Scientist: The target is the 16S rRNA (guanine(966)-N(2))-methyltransferase RsmD from Citroniella saccharovorans.

Target sequence: MENIKEENFFFPKSNNIRPTEDRIKEAIFSIVNDKINGSICLDLFSGSGQIAIELFSRGAKFVYLNDLSQDHLDTIYENIKLVGEEKNSKISRKDYPKAIKTFKEESLDIIYLDPPFDFNYEHNVIKIIEDYKILKKGGIIILETNLKIMPEFNSLKATIHKTYSDINIYIFERFV

Starting minibinder: SLTPEKKQKAYERFRLRMRYLRLGQIASFLLDKLEDSGDDSPAARKAKRALRRIMRFALREMRKIKREIEALHN

This is the structural model for those sequences.
């Protein structure tokens, strides 16, 4: 049986190693940690609910979770129940334009966006969020994307851009 | 309802379960790659050995995580 060398085995050549998803998420939440306590959040492409649960663990007051997939929603329900956050969450199954339109103006502190790669949703999602003004002034959008360049927006300023291999993290703050 | 201490343990168990599932997905993907190849060249055998090492590492990490989850229940 061959011996396993961690350096050569796990992600050979560190110059080609991407951070694990856990490392990327930890970096994001470390950057925005002081904005989470007491916040009202949206996890728009929620998947497993992992982002929402991390937000809760850091003191978020309420999290809206949305996903278009019923299988994802079933997983979300199970995970939210596991951590006892049913009363502090609301789960929906809408495509993103319809989901965004359900929120009142200035109702959200944090919006997390992890849209599926290669569908080019990123610009349009943020534009609709901007147009409907659902984010509070001083609120943030956290975007996880493979896009290397983002267009400018009228009321949102990119305050942070971090790259982890082929994953780009953008944080926008609403200034107007 | 959960106490603050029980909630913190629940969050930690959830993080461990997510890591366990991702490692399981990696191991499943590698198993499929190993089963798909009929190429028996020296280069293919070397690649298969590397993939097996990665898969075994993932499986060992999953066992460690399972023990950590069980420890949080106590």
């Amino acid at each position: 049986m061959e011996n396993i060398k961690e350096e050569n085995f796990f992600f050979p050549k560190s110059n080609n190693i991407r951070p694990t998803e856990d490392r990327i998420k930890e970096a994001i939440f470390s950057i925005v940690n002081d904005k989470i306590n007491g916040s009202i959040c949206l996890d728009l492409f929620s998947g497993s609910g992992q982002i929402a649960i991390e937000l809760f663990s850091r003191g978020a007051k309420f999290v809206y979770l949305n996903d278009l997939s019923q299988d994802h929603l079933d997983t979300i329900y199970e995970n939210i129940k596991l951590v006892g956050e049913e009363k502090n969450s609301k789960i929906s199954r809408k495509d993103y334009p319809k989901a965004i339109k359900t929120f009142k103006e200035e109702s959200l502190d944090i919006i997390y966006l992890d849209p599926p790669f290669d569908f080019n949703y990123e610009h349009n999602v943020i534009k609709i969020i901007e147009d409907y003004k659902i984010l509070k002034k001083g609120g943030i959008i956290i975007l996880e994307t493979n896009l290397k360049i983002m267009p400018e927006f009228n009321s949102l300023k990119a305050t942070i851009h971090k790259t982890y291999s082929d994953i780009n993290i953008y944080i926008f703050e609403r200034f107007v | 309802s959960l106490t603050p201490e029980k909630k913190q343990k629940a969050y930690e168990r959830f993080r461990l379960r997510m890591r366990y599932l991702r490692l399981g997905q990696i191991a499943s993907f590698l198993l499929d790659k190993l089963e798909d190849s009929g190429d028996d060249s020296p280069a293919a055998r070397k690649a298969k050995r590397a993939l097996r090492r990665i898969m075994r590492f993932a499986l060992r990490e999953m066992r460690k995580i399972k023990r950590e989850i069980e420890a949080l229940h106590n």

Colleague: All structures and outcomes here are computed predictions, untested by experiment.

Scientist: Does the binder variant with F14→A, R15→N and R52→Q show enhanced affinity over the start?

Colleague: No, predicted affinity is greatly diminished. Binder F14 originally rests against target Q50, I53 and N79, while R15 makes a salt bridge to target E54 and a hydrogen bond to S57. Binder R52 has no stable partner. The variant cannot be placed reliably, plausibly because ring and charge are both gone.

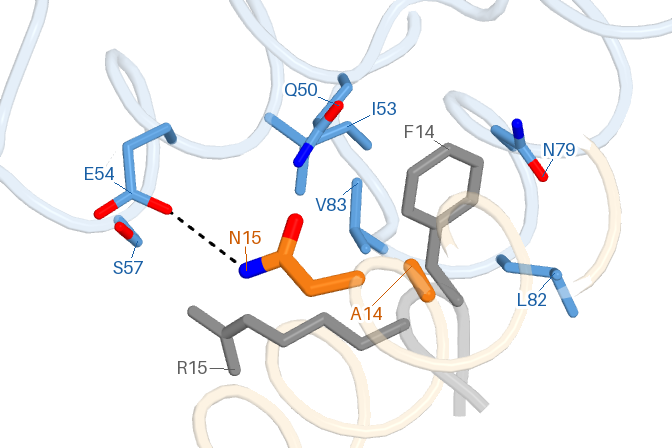
F14→A and R15→N near target Q50, I53, E54 and S57, with old side chains gray, new ones orange and target residues blue. In every panel, a dashed line is a polar contact in that particular model; some don't hold up in repeat predictions, and the text doesn't count them.

Scientist: Is Y11→H with I54→G and F57→R likely to gain or lose affinity?

Colleague: It is predicted to lose affinity, and its pose is uncertain. Binder Y11 lies against target F56, S57 and V83 and hydrogen-bonds to E85; histidine may fill that site poorly. The other edited positions lack lasting contacts, though glycine could weaken the binder's second helix.

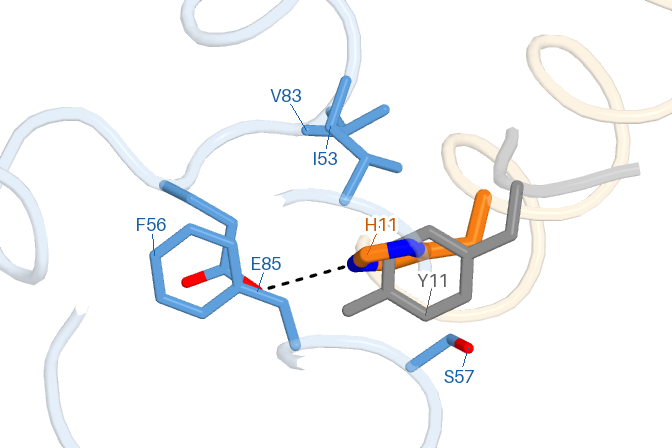
Y11→H beside target F56, S57, V83 and E85.

Scientist: Do F14→K, R15→V and F57→Y hurt binding?

Colleague: Yes, predicted binding suffers badly, and no dependable pose emerges. Binder F57 has no regular contact to lose, so the likelier causes are putting a charge beside target I53 and removing the partner of target E54.

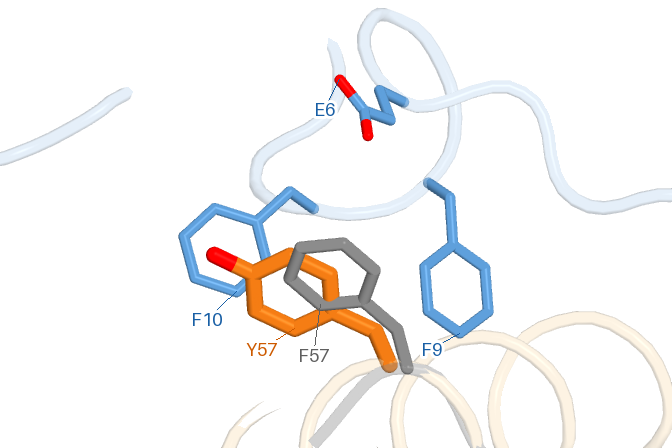
F57→Y near target E6, F9 and F10, with the variant laid onto the earlier design's pose.

Scientist: Are S1→D, L2→M and L21→M harmful or helpful?

Colleague: Helpful, the predictions suggest, and this becomes the working design. Binder position 2, in the opening loop, only grazes target V83 and G84 before and after, while binder positions 1 and 21 form nothing persistent. The pose shifts, but these contacts don't explain the gain.

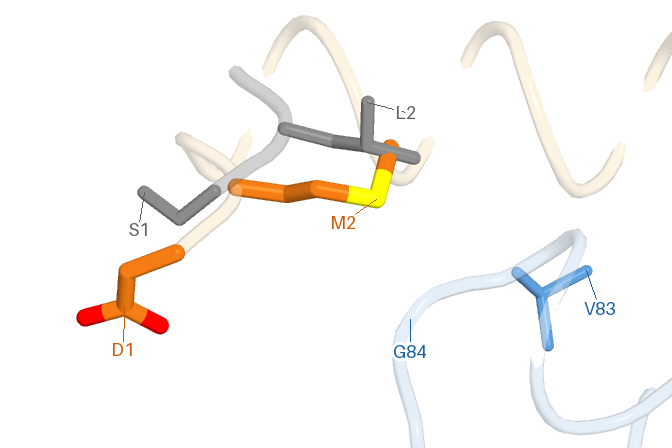
L2→M and S1→D with target V83 and G84.

Scientist: True or false: R17→F with R22→K changes binding very little.

Colleague: False; modelled binding improves, and both edits are kept. Binder R17 only brushes target E78 and L82, whereas F17, in a shifted pose, nestles against target E6, F9, F10 and F11. Binder position 22 trades its salt bridge with target D22 for contact with P19. Binder M2, F14 and M18 also gain target V83, F9 and F11, respectively. Covering that aromatic loop may outweigh the lost charge pair.

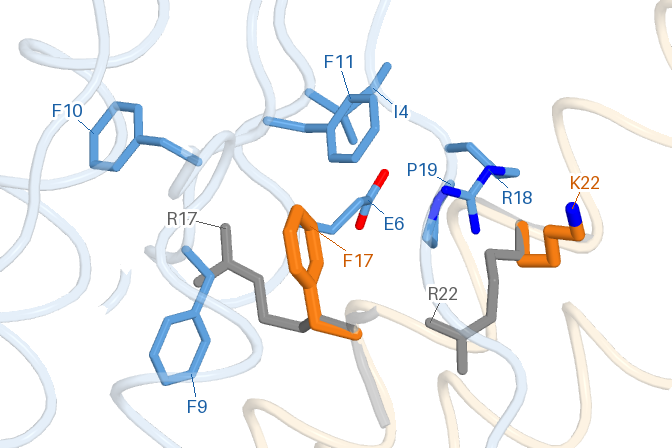
R17→F and R22→K near target F9, F10, F11 and P19, with the old binder laid onto the new pose.

Scientist: How does M2→K with K66→I stack up against the working design?

Colleague: Behind it in predicted binding. Binder M2 sits against target V83, which lysine merely skims, and I66 cannot keep K66's salt bridge to target E6. As the pose moves, binder F14 and F17 lose target F9, and F17 also loses target F10. Either edit could be responsible.

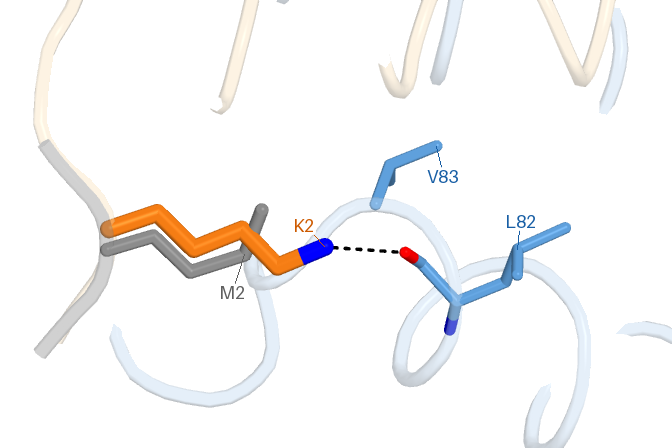
M2→K near target L82 and V83, with the old binder laid onto the new pose.

Scientist: Do T3→S, R19→K and I26→R enhance affinity?

Colleague: Yes, predicted affinity is enhanced, and all three join the working design. None of the new side chains holds the target steadily, and binder position 19 gives up its salt bridge to target D22. With the pose adjusted, binder K22 takes that bridge and Y11 reaches target I53. Binder F14 gains target V83 but leaves F9 and Q50, and binder A10 loses V83. The benefit may come from this reseating.

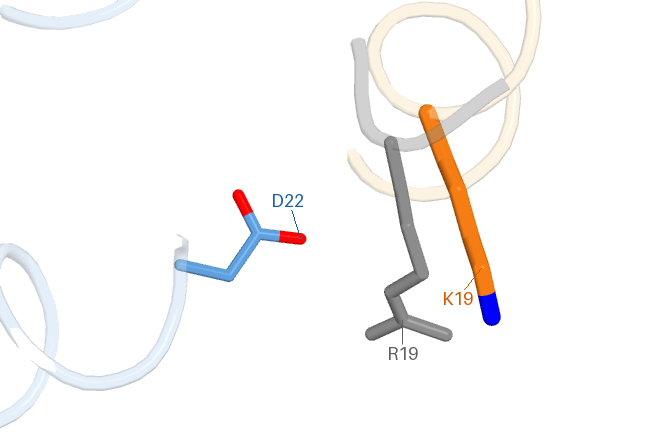
R19→K with target D22.

Scientist: Would you expect D1→A, Q8→N and M18→E to gain or lose affinity?

Colleague: They are expected to lose it. Binder M18, in the first helix, touches target S48 and Q50, and glutamate keeps only Q50. Partly burying a charge there may be costly. Binder position 1 stays disengaged, and position 8 loses just a glancing contact with target S57.

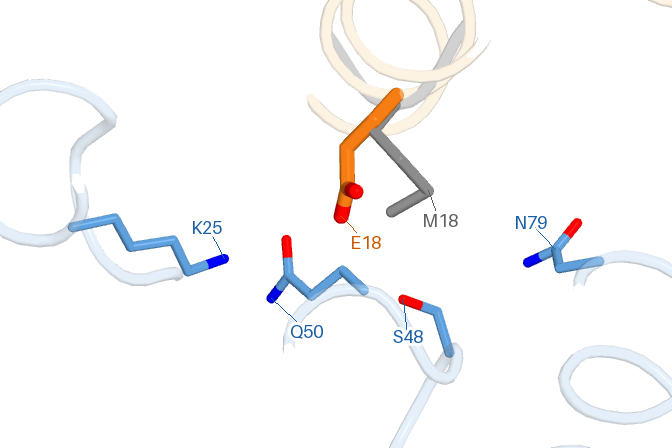
M18→E near target S48 and Q50.

Scientist: Does combining Y11→Q, L59→N and E70→Y hurt binding?

Colleague: Yes, severely in the prediction, though the contacts don't readily explain it. Binder Q11 keeps tyrosine's partners except target I53. Binder N59 stays against target F9 and adds backbone hydrogen bonds to N8 and F10, while binder Y70 settles onto target L82. Elsewhere, binder M18 loses target S48, and K22 its hydrogen bond to target Q50. Small amides may replace buried hydrophobic surface poorly.

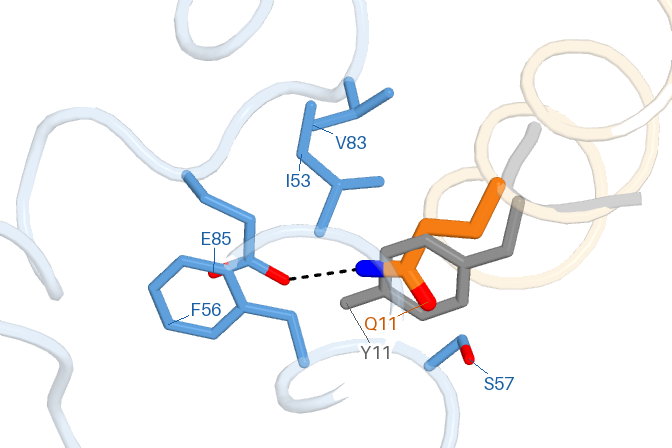
Y11→Q among target I53, F56, S57, V83 and E85.

Scientist: Is the set A10→K, M18→R and M55→L harmful or helpful?

Colleague: Harmful, as modelled. Binder R18 leaves target S48 and Q50 for E54 and S57, and binder position 55 moves from target F9 and F11 to I4. Binder K10 gains a salt bridge to target E85, but K7 loses its own, and Y11 slips off target I53 and F56. The new charge pairs may pull the helix out of place.

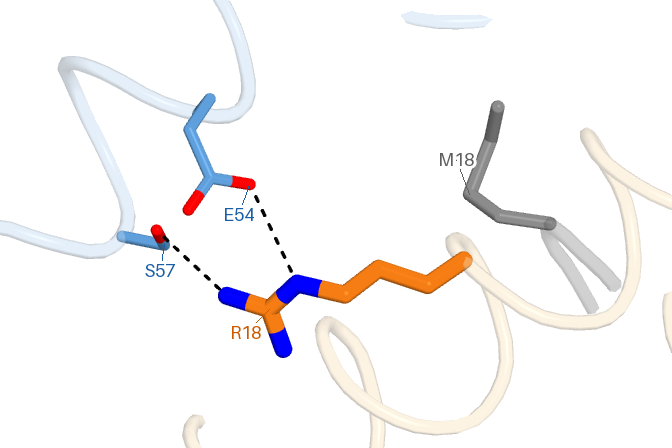
M18→R near target E54 and S57, with the old binder laid onto the new pose.

Scientist: True or false: K22→E, R56→E and L59→F leave binding much as it is.

Colleague: False; computed binding deteriorates. Binder K22 pairs with target D22 and hydrogen-bonds to Q50. Glutamate loses both, lying against target P19 and near E21, where repulsion is plausible. Binder positions 56 and 59 both still touch target F9.

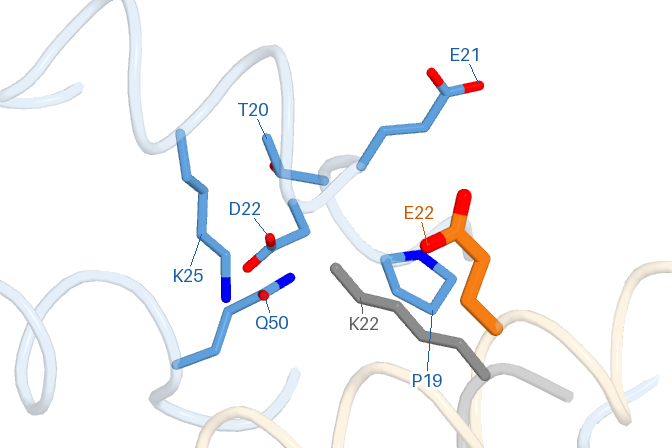
K22→E near target P19, E21, D22 and Q50.

Scientist: Where does M18→Q with Q25→E stand against the working design?

Colleague: Behind it, by prediction. Binder Q18 retains target Q50 and hydrogen-bonds to S48. However, binder Q25 leans on target F11 and bonds to the backbone of P12, and glutamate does neither, perhaps because it lacks the amide's hydrogen-bond donor. Binder Y11 also loses target I53 as the pose shifts.

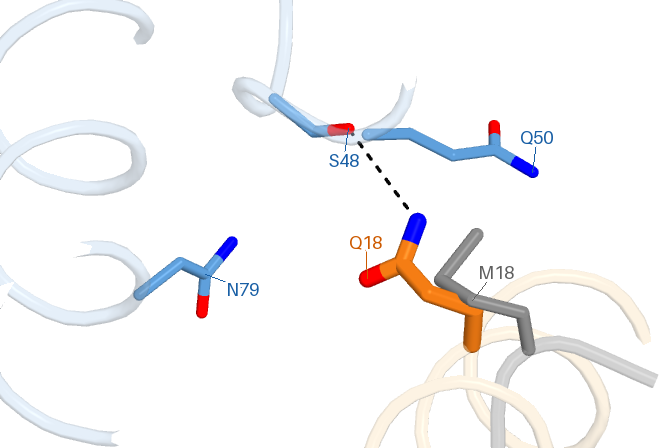
M18→Q beside target S48, Q50 and N79.

Scientist: Does the variant with R15→K, M21→P and Q25→D show enhanced affinity?

Colleague: No, modelled affinity is diminished. Binder K15 keeps the bridge to target E54, but loses the bond to S57 and approaches positively charged R58. Binder position 21 lets go of target T75, and proline may distort the first helix. Binder D25 only grazes target F10 and F11, without the bond to P12.

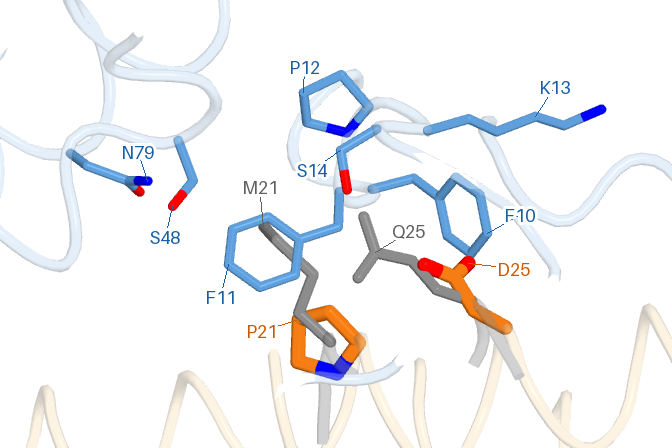
Q25→D and M21→P near target F10, F11, P12 and S48.

Scientist: Is A10→M with K22→Y likely to gain or lose affinity?

Colleague: Likely neither; predicted affinity holds, and the working design stays unchanged. Binder Y22 lies along target I17, P19 and Q50, hydrogen-bonding to S48 and Q50, while binder K19 takes over target D22. Binder M10 newly reaches target V83. These gains may be offset as binder K7 loses its bridge to target E85 and M18 leaves target S48 and Q50.

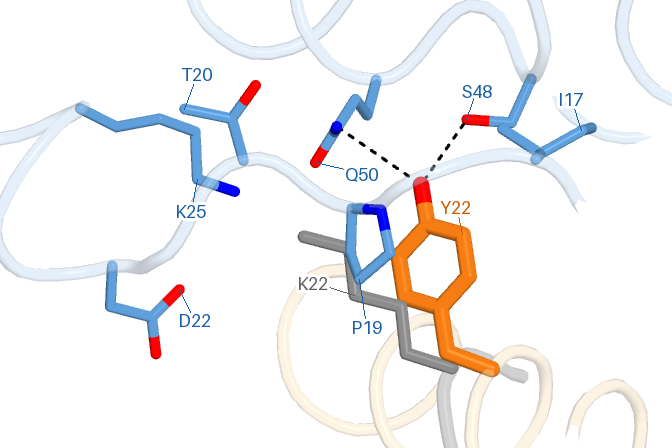
K22→Y among target I17, P19, D22, S48 and Q50.

Scientist: Do K22→P and L59→I hurt binding?

Colleague: Yes, they are predicted to. Binder K19 again picks up target D22, but P22 only meets target P19, offers no bond to Q50 and may bend the helix. Binder position 59 exchanges target F9 for E7, F10 and F11, and binder Q25 loses its bond to target P12.

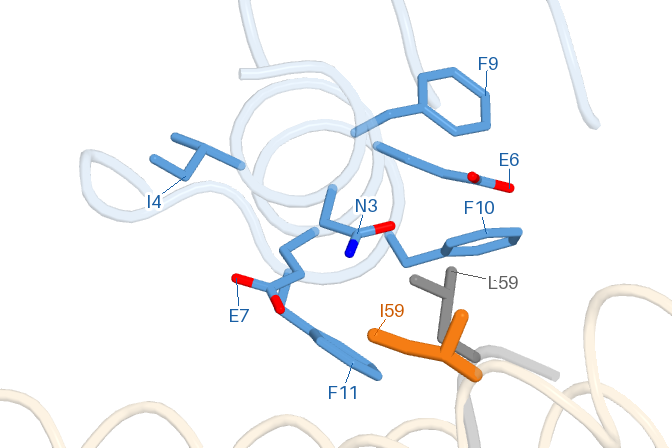
L59→I near target E7, F9, F10 and F11.

Scientist: Are F14→H, K22→F and R56→N harmful or helpful?

Colleague: Very harmful, according to the prediction. In a different pose, binder position 14 leaves target I53 and N79 for F56, S57 and E85, keeping V83. Binder F22 meets target P19 without lysine's polar links, and N56 loses target F9. The more polar histidine may suit the original site poorly, but its effect isn't isolated.

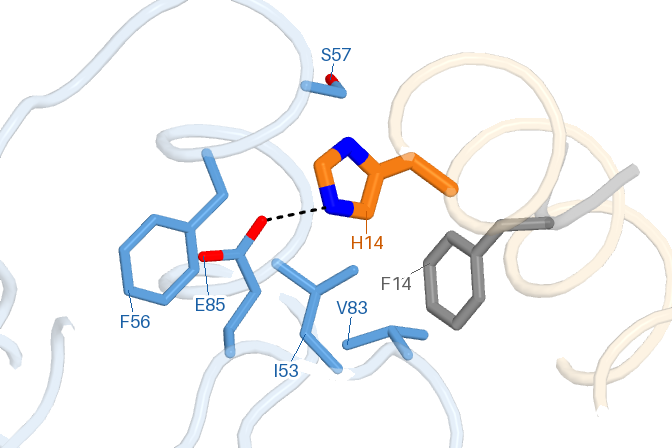
F14→H near target I53, F56, S57, V83 and E85, with the old binder laid onto the new pose.

Scientist: True or false: F14→Y with I69→L makes little difference to binding.

Colleague: False; predicted binding deteriorates sharply. Binder Y14 keeps target I53, N79 and V83 and adds L82, which binder position 69 touches either way. Yet the pose shifts, costing binder R15 its bridge to target E54 and M18 its hold on target S48 and Q50. Accommodating the extra hydroxyl may displace the helix, although the leucine could contribute.

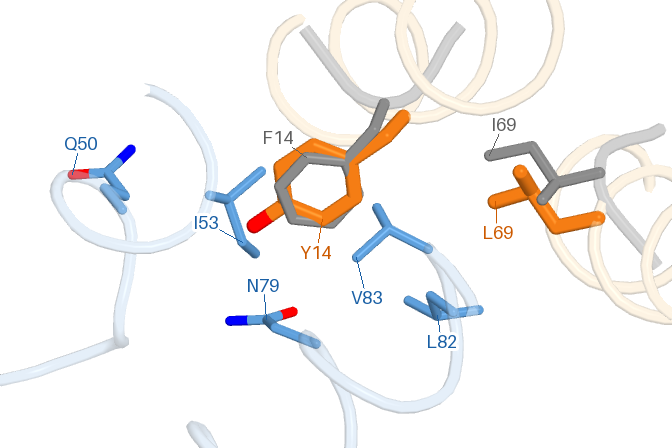
F14→Y and I69→L beside target I53, N79, L82 and V83.

Scientist: How do R15→H, M21→I and L59→I compare with the working design?

Colleague: They fall behind on computed binding. Binder H15 loses target E54 and S57, probably because histidine is short and mostly neutral. Binder I21 leaves target T75 and scarcely reaches F11, while I59 trades target F9 for E6, F10 and F11. A new salt bridge from binder R56 to target E7 apparently doesn't compensate.

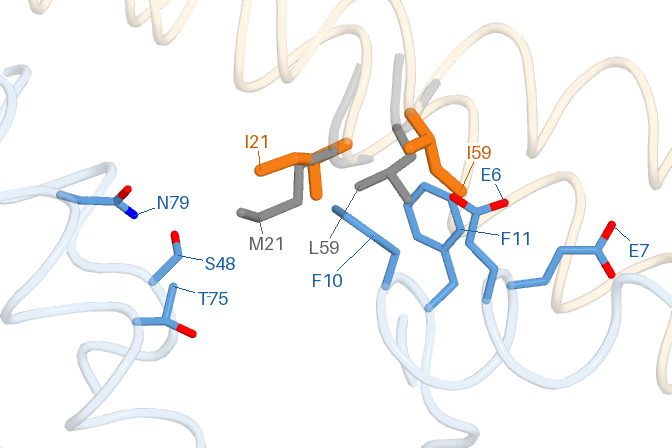
L59→I and M21→I near target E6, F10, F11 and T75.

Scientist: Which design comes out best overall?

Colleague: The one carrying S1→D, L2→M, T3→S, R17→F, R19→K, L21→M, R22→K and I26→R. It is predicted to bind far better than the start, with a confidently modelled interface.

Final sequence: DMSPEKKQKAYERFRLFMKYMKLGQRASFLLDKLEDSGDDSPAARKAKRALRRIMRFALREMRKIKREIEALHN

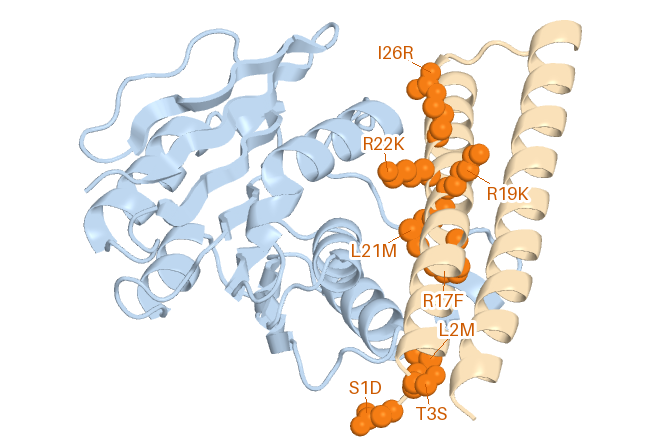
The final complex, with the target pale blue, the binder pale orange and side chains that differ from the start as orange spheres.

Scientist: So what does this target want from a binder?

Colleague: The predictions favor a first helix with tyrosine at 11 and phenylalanine at 14, covering the hydrophobic patch around target I53, F56 and V83. Positive binder residues K7, R15 and K22 pair with target E85, E54 and D22, respectively. Tyrosine at 22 is tolerated alongside A10→M, with binder K19 supplying the charge. Flexible methionines at binder positions 2, 18 and 21 meet target V83, Q50 and T75, and a neutral amide at 25 bonds to the backbone of target P12.

On the second helix, they favor hydrophobic M55, L59 and M62 against the target's F9 and F11 loop, with binder K66, I69 and H73 around target L82. Binder F17 arrives with an improvement but isn't among the final steady contacts.

They disfavor replacing binder Y11, F14 or R15, even conservatively, as well as polar or charged residues at 18, acids at 22 or 25, and prolines within the first helix. Because every variant combines edits, each of these preferences remains an inference.